# An antibody interface on a Bacillales L7ae-like protein

The surface covered by the binder was formed by helical and strand residues of the target and by neighbouring loops, and it mixed hydrophobic side chains with lysines and acidic groups. The target was the 50S ribosomal protein L7ae-like protein from Bacillales, and the binder was an antibody Fv. All structures and outcomes were computed rather than measured, with each effect obtained by comparing predicted interfaces.

Target sequence: MSYEKVFQANKTIIGTKQTVKAIPKNLVKEIFVALDADDRVIQPAIQTAKEHKVKITFVESKKELGKAVGLSVAAAVVALAV

Starting Fv: VH: QVQLQQSGPELVKPGASVKMSCKASGYTFNWHFIGWVKQRTGQGLEWIGEIFPYIGLVYYNEKFKDKATLTADKSSNTAYMQLSSLTSEDSAVYFCARIVEEDDVRKWYWGQGTTVTVSS VL: DIELTQSPASLSASVGETVTITCRASGNVYDYVAWYQQKQGKSPQLLVYKASTLADGVPSRFSGSGSGTQYSLKINSLQPEDFGSYYCQHSEDPFSTTFGGGTKLEIK

In silico complex, binder last:
């Protein structure tokens, strides 16, 4: 279910660094965070999203999250753009 | 069987603190928010806050941020709420609820409530 | 912040009557409205979610409707077990969680 929303999204931002930069610019409406990803990788996105009141949706698998955005590799964080 | 079992009634004095528990069974505790709600006698429902136990992510209603502290213990599948500096205004039933979310639709499934009575 | 205004605050009705409870939001809530029933001394129970979808096991005499800022719960042919309190809720995410003030439905 949660992967379907990412798969159907028109505009996405992939990765923690890009997501953290985009959130303060009001470019992000929601982020998706894989719980099997390394905590050090996901925590900066989680903290920034909470501070800016951006919705955080957790998913089980970084492999499946990567597939949802058309990657052959895992994605720990995917943001849905405004 | 999904169940939220809340701790028993509390009779406490003004100025004290109280910590109540919400023990979950029958689902993956870590993967659902647990919400907390206050209801004074004959009154409506007030959202206090919620916690995502897997990583300890907490959101508070601004009204309660200095009153309530939400924690979770993953190993015991138990969420906790502590209320500090109790006054008679804190006498209420406190509910926990499992929040099941799909496609931004959030469904709440409630525990039985814990009654807190603050009296001198 | 969204505020929900429920009306009426209390309502007396007889078994067999049809009643409607309303919930007005201070801004558009995009159908993210749920309805809960609370019988005296008990915890709330989910009746309707996403404005109009009945929860599992809820009798079809309950129906939800509305859009935008105006939402309603209708109870057709009231039964004795329907008396209690009803709350609308908006909860799209943790930042938006709020409850209406409630409607107490009593036997006339």
């Amino acid at each position: 279910m949660s992967y379907e929303k990412v798969f159907q999204a028109n505009k996405t931002i992939i990765g923690t660094k890009q997501t953290v930069k985009a959130i303060p610019k009001n470019l992000v409406k929601e982020i998706f965070v894989a719980l099997d990803a390394d905590d050090r990788v996901i925590q900066p996105a989680i903290q920034t999203a909470k501070e800016h009141k951006v919705k955080i949706t957790f998913v089980e698998s970084k492999k499946e999250l990567g597939k949802a955005v058309g990657l052959s590799v895992a994605a720990a964080v995917v943001a849905l753009a405004v | 069987q999904v169940q939220l079992q809340q701790s028993g009634p509390e009779l406490v004095k003004p100025g004290a603190s109280v910590k109540m528990s919400c023990k979950a069974s029958g689902y993956t505790f870590n993967w659902h928010f647990i919400g907390w709600v206050k209801q004074r006698t004959g009154q409506g429902l007030e959202w206090i806050g919620e916690i995502f136990p897997y990583i300890g992510l907490v959101y508070y209603n601004e009204k309660f941020k200095d009153k309530a502290t939400l924690t979770a213990d993953k190993s015991s599948n138990t969420a906790y709420m502590q209320l500090s500096s109790l006054t008679s205004e804190d006498s209420a039933v406190y509910f926990c609820a499992r929040i099941v979310e799909e496609d931004d639709v959030r469904k709440w499934y409630w525990g039985q409530g814990t009654t807190v009575t603050v009296s001198s | 912040d969204i505020e929900l205004t429920q009306s009426p605050a209390s309502l007396s009705a007889s078994v067999g009557e049809t009643v409607t409870i309303t919930c007005r939001a201070s801004g558009n809530v995009y159908d993210y409205v749920a309805w809960y029933q609370q019988k005296q001394g008990k915890s709330p129970q989910l009746l309707v979610y996403k404005a109009s979808t009945l929860a599992d096991g809820v009798p079809s005499r309950f129906s939800g409707s509305g859009s935008g800022t105006q939402y309603s719960l209708k109870i057709n042919s009231l039964q004795p077990e329907d008396f209690g309190s009803y709350y609308c809720q908006h909860s799209e995410d943790p930042f938006s969680t709020t409850f209406g003030g409630g409607t107490k439905l009593e036997i006339k």

Residues are numbered sequentially along each chain, not by an antibody numbering scheme. In the starting model, heavy-chain CDR-H1 and CDR-H2 covered target L35, I46, K50, F58 and E60. Acidic CDR-H3 residues paired with target K5 and K55, while light-chain CDR-L3 lay along target K53 to K55. Each variant was made from, and compared with, the best design at that point, called the parent.

## The target loops at L35 and K53

Heavy-chain Y54F left predicted affinity essentially unchanged, and the parent was kept. The CDR-H2 tyrosine had rested against target L35 and formed a hydrogen bond to its backbone. Phenylalanine preserved the packing without the bond, which suggested that the hydroxyl contributed little in this setting.

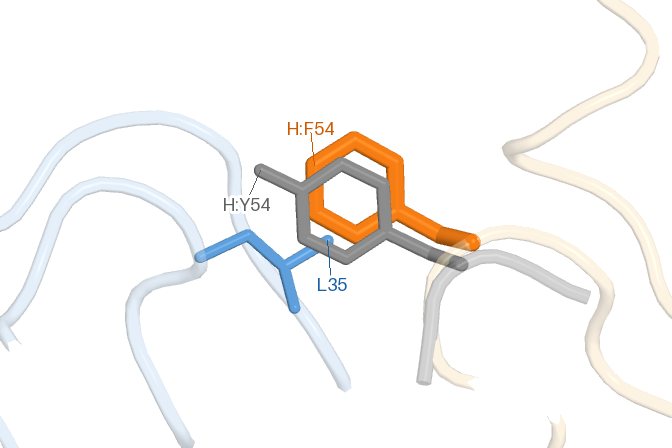
Heavy-chain Y54F beside target L35, with the old side chain in gray, the new one in orange and the target in blue. Only one of the repeated predictions is pictured each time, with dashes for its possible hydrogen bonds; a bond that most other predictions lack is treated as absent in the text.

Heavy-chain W31R was predicted to improve binding and was carried forward. Tryptophan at this CDR-H1 position had lain against target L35 and E60. Arginine retained those contacts, reached target M1 and formed a salt bridge with E60. A long aliphatic stem ending in a positive charge plausibly suited a site where a leucine adjoined a glutamate.

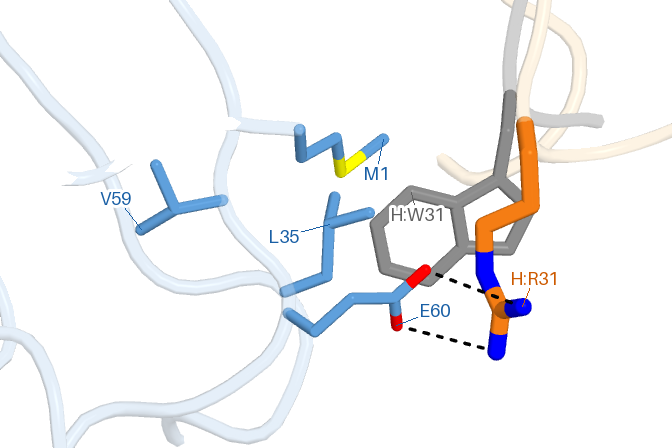
Heavy-chain W31R with target M1, L35, V59 and E60.

The light-chain F95Q variant ranked worse and was discarded. The CDR-L3 phenylalanine had covered target K53 and V54, whereas glutamine touched only K53. Light-chain E92 also lost its backbone hydrogen bond to target K55, and light-chain D93 no longer lay against that lysine. The aromatic ring may therefore have helped to seat the whole loop.

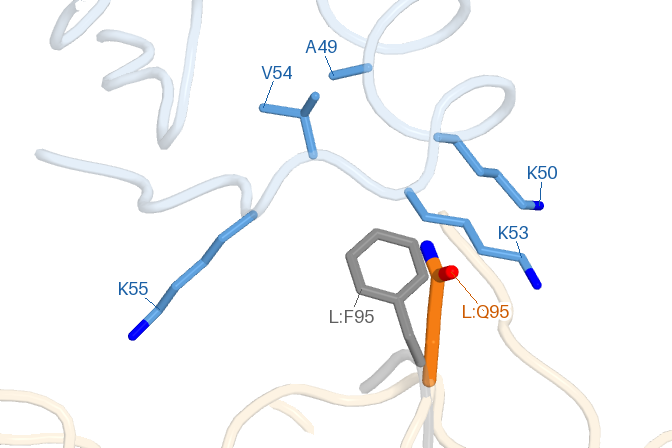
Light-chain F95Q with target A49, K50, K53, V54 and K55.

Heavy-chain F52Y was predicted to weaken binding severely and was not retained. In the parent, this CDR-H2 phenylalanine sat against target L35 and F58. The variant could not be placed reliably on the target, so its contacts were unknown. One possible explanation was that the hydrophobic site offered the added hydroxyl neither room nor a partner.

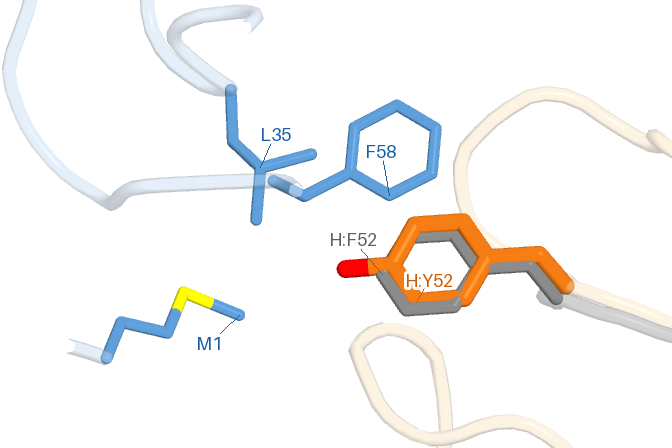
Heavy-chain F52Y, overlaid on the parent's pose, with target M1, L35 and F58.

## The target lysines K5, K50 and K55

Combining heavy-chain E101D and D104W gave a far lower predicted affinity, and the parent stood. Both CDR-H3 residues had formed salt bridges, E101 with target K55 and D104 with target K5 and K55, although D104 also lay near the like charge of target E30. The pair of mutations shortened one acidic side chain and replaced the other with a bulky neutral ring. No dependable complex emerged, and this variant alone could not distinguish their effects.

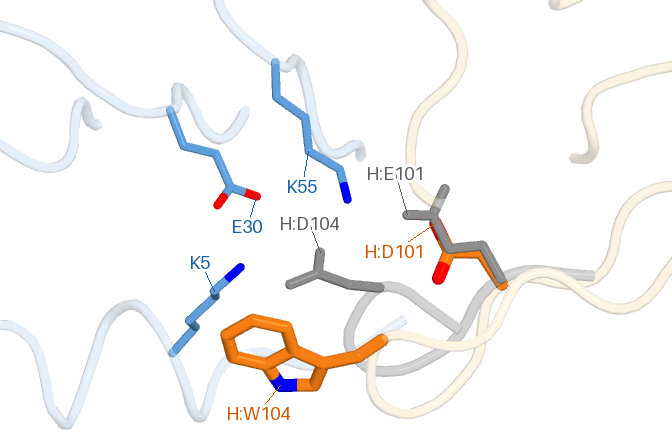
Heavy-chain E101D and D104W, overlaid on the parent's pose, with target K5, E30 and K55.

On its own, heavy-chain E101D was predicted to strengthen binding, and this variant became the parent. Aspartate made the same salt bridge to target K55 as glutamate, so the contacts did not explain the gain, though a shorter side chain may have had less freedom to lose on pairing. The result also pointed to D104W as the damaging mutation in the preceding variant.

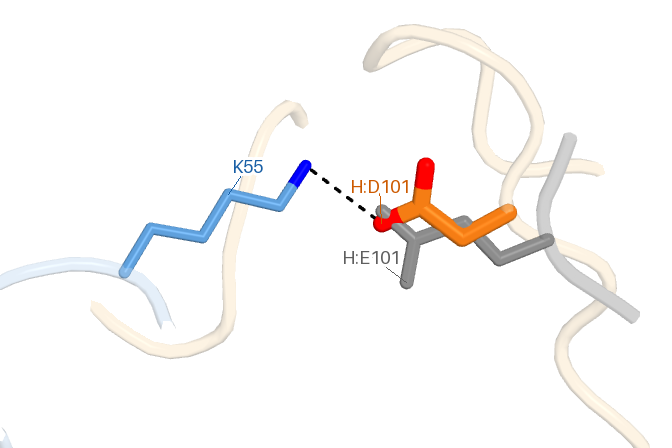
Heavy-chain E101D beside target K55.

A variant carrying heavy-chain R31L and L57E was expected to be a much weaker binder and was rejected. Leucine at position 31 still touched target E60 but lacked the arginine's salt bridge and its contact with L35. In CDR-H2, L57 had lain against target K50 and F58; glutamate formed a salt bridge with K50 and touched I46, but left F58. Heavy-chain I55 also lost contact with target I46. The new ion pair apparently did not compensate for these losses, although the cost could not be assigned to either mutation.

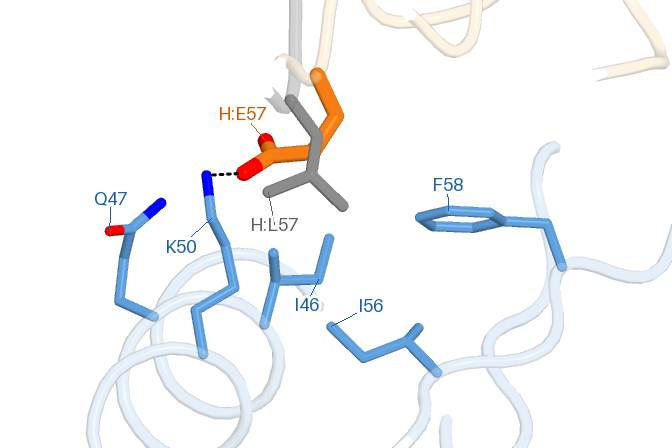
Heavy-chain L57E with target I46, Q47, K50, I56 and F58.

Heavy-chain D103G ranked far worse and was also dropped. This CDR-H3 aspartate had only grazed target K5, yet the glycine variant had no trustworthy modelled position on the target. So slight a contact did not account for the result. Glycine may have loosened the loop that presented heavy-chain D101 and D104, or the missing charge may have reduced attraction to the nearby lysines.

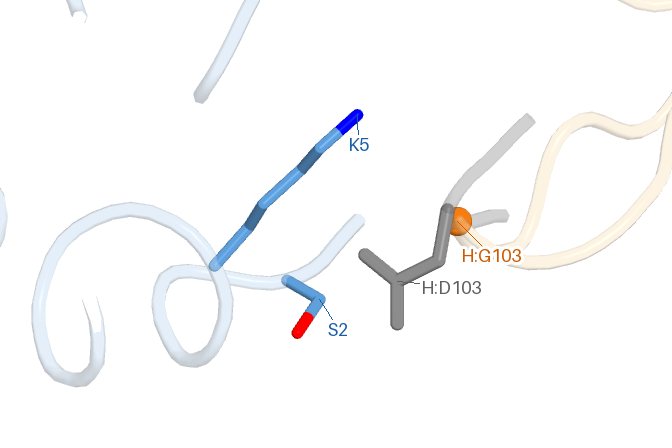
Heavy-chain D103G, overlaid on the parent's pose, with target S2 and K5.

Light-chain E92Y had no appreciable effect on predicted binding and was not adopted. The hydrogen bond to target K55 came from the backbone of this CDR-L3 residue and survived the mutation, while the tyrosine added packing against the lysine. Elsewhere, heavy-chain L57 took over the contact with target I46 from heavy-chain I55, and light-chain F95 replaced L57 against target K50. These exchanges seemed to offer no net advantage.

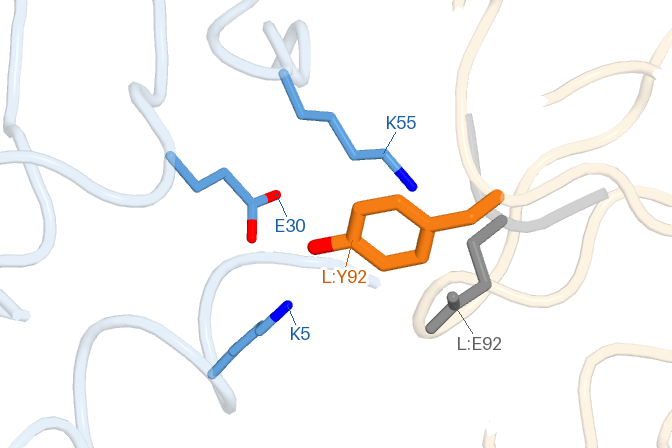
Light-chain E92Y with target K5, E30 and K55.

## The surface around target I46 and F58 and its CDR-H3 edge

Predicted affinity fell sharply with heavy-chain L57Y, leaving the parent in place. The leucine had fitted against target K50 and F58, but no reliable arrangement was found for the tyrosine variant. A larger, rigid ring may have been difficult to accommodate between the target's helix and strand.

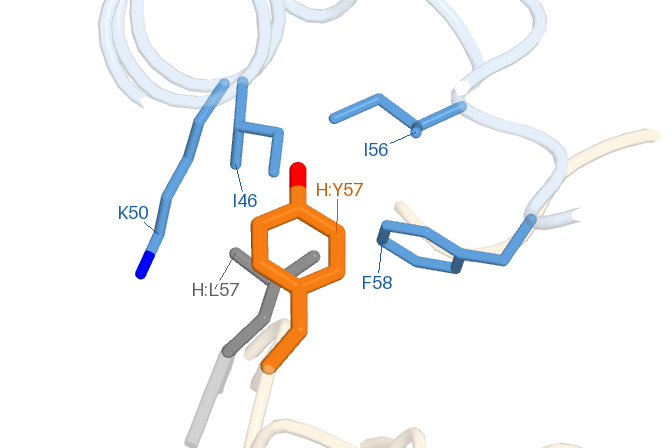
Heavy-chain L57Y with target I46, K50, I56 and F58.

Together, heavy-chain Y54K and I55Y were predicted to improve binding, and both were carried forward. In this parent, Y54 had only rested against target L35; lysine instead made a hydrogen bond to the L35 backbone. I55 had touched target I46 and F58, and tyrosine extended that coverage to L35, D39 and I42. Heavy-chain L57 also gained contact with target I46. Fuller coverage of the hydrophobic patch was a plausible source of the improvement, but neither mutation was examined alone.

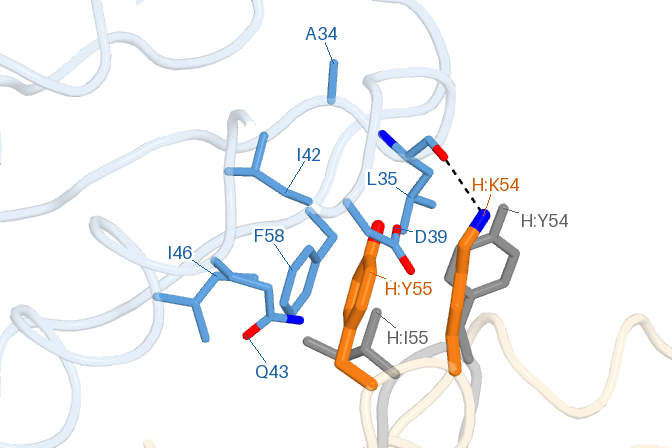
Heavy-chain Y54K and I55Y with target A34, L35, D39, I42, Q43, I46 and F58.

The reversion heavy-chain D101E was predicted to impair binding, so aspartate was retained. The salt bridge to target K55 persisted, and heavy-chain F33 even gained contact with target F58. The contacts again failed to explain the difference, but the preference for the shorter acid had now appeared in two backgrounds.

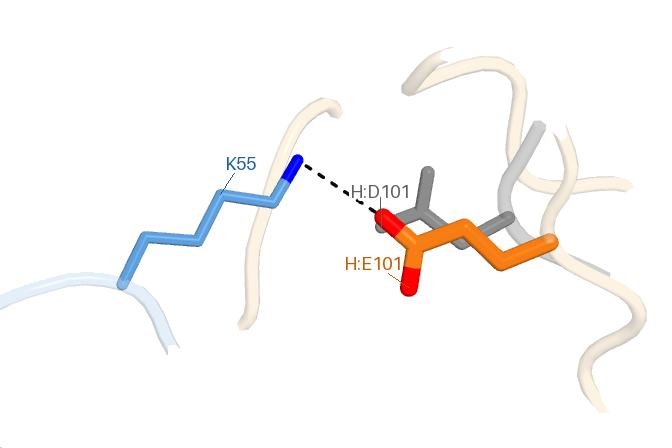
Heavy-chain D101E beside target K55.

Heavy-chain F52Y, repeated on the current parent, ranked far worse and was discarded. Phenylalanine had still been lodged against target L35 and F58, and the tyrosine variant again yielded no credible complex. The changes at neighbouring heavy-chain positions 54 and 55 had apparently not made the hydroxyl acceptable.

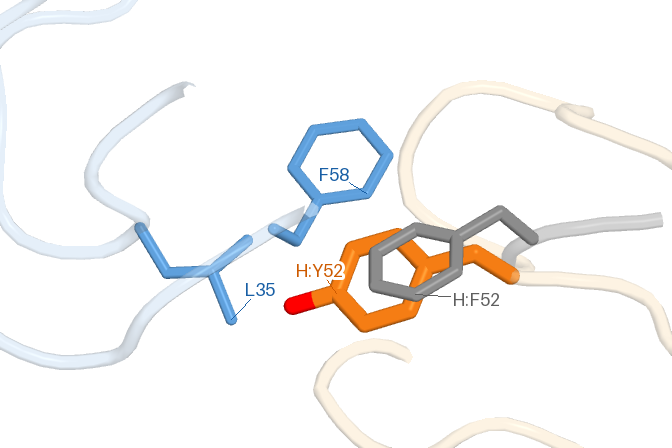
Heavy-chain F52Y with target L35 and F58.

With heavy-chain F52L, the Fv was expected to be a far weaker binder, and the parent was kept. Leucine preserved the hydrophobic character of the residue facing target L35 and F58, but the placement of this variant was too uncertain to interpret. Taken with the tyrosine results, this suggested that the site required the size and flat, nonpolar shape of phenylalanine.

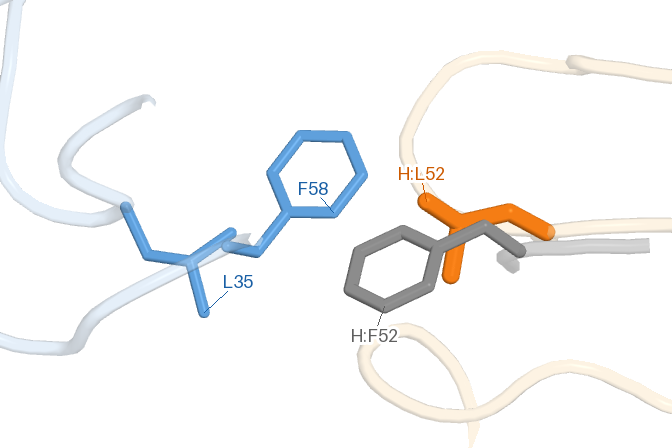
Heavy-chain F52L with target L35 and F58.

## The target segment from K50 to F58

Heavy-chain L57M combined with light-chain E92W was predicted to impair binding greatly, and neither was retained. L57 had contacted target I46, K50 and F58, while the backbone of E92 had bonded to target K55. No well-defined complex was obtained. The flexible methionine may have fitted less well than leucine, or the tryptophan may have exceeded the space that tolerated tyrosine; the two possibilities could not be separated.

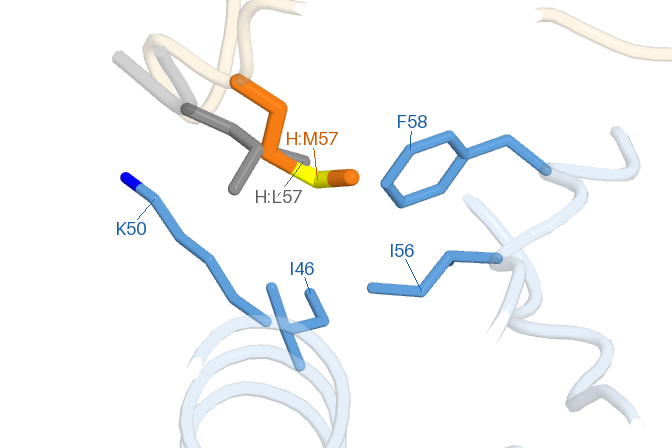
Heavy-chain L57M with target I46, K50, I56 and F58.

Predicted affinity was higher with light-chain P94Q, which was adopted. The CDR-L3 proline had made no persistent contact with the target. Glutamine lay against target K55 and formed a hydrogen bond to the backbone of I56, while light-chain F95 gained contact with K55 and heavy-chain F33 with target F58. Unlike proline, glutamine can donate hydrogen bonds, which probably suited the exposed strand backbone; removing the proline ring may also have let the loop settle.

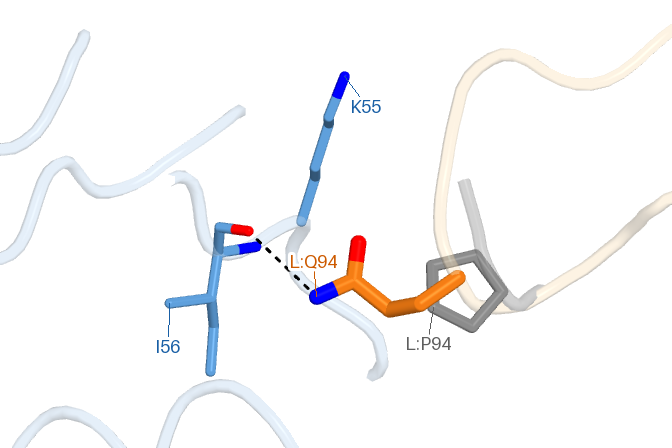
Light-chain P94Q with target K55 and I56.

## The interface as a whole

The best design carried heavy-chain W31R, Y54K, I55Y and E101D, together with light-chain P94Q. It ranked far better than the starting Fv, and its interface was predicted with confidence.

Final Fv: VH: QVQLQQSGPELVKPGASVKMSCKASGYTFNRHFIGWVKQRTGQGLEWIGEIFPKYGLVYYNEKFKDKATLTADKSSNTAYMQLSSLTSEDSAVYFCARIVDEDDVRKWYWGQGTTVTVSS VL: DIELTQSPASLSASVGETVTITCRASGNVYDYVAWYQQKQGKSPQLLVYKASTLADGVPSRFSGSGSGTQYSLKINSLQPEDFGSYYCQHSEDQFSTTFGGGTKLEIK

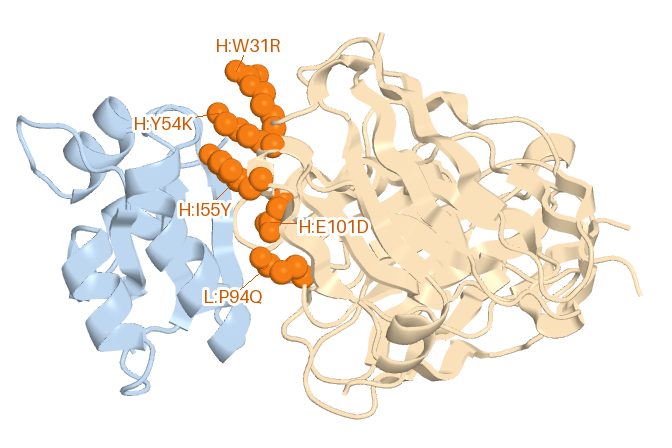
The final complex, with the target in pale blue, the Fv in pale orange and the side chains that differ from the start as orange spheres.

The predictions favored close hydrophobic coverage of target L35, I42, I46 and F58. This came from phenylalanine at heavy-chain 52, leucine at 57 and tyrosine at 55, the last supported only in combination with lysine at 54. Around that core they favored complementary charge: arginine at heavy-chain 31 for target E60, and aspartates at 101 and 104 for target K55 and K5. Along target K53 to I56, they favored phenylalanine at light-chain 95 and a hydrogen-bonding glutamine at 94. Heavy-chain 54 and light-chain 92 were more permissive, accepting phenylalanine and tyrosine, respectively, with little predicted change.

The changes to avoid, on this computed evidence, were tyrosine or leucine at heavy-chain 52, tyrosine at 57, the longer acid at 101, glycine at 103, tryptophan at 104 and glutamine at light-chain 95. Glutamate and methionine at heavy-chain 57 were also suspect, although each was tried only alongside another mutation.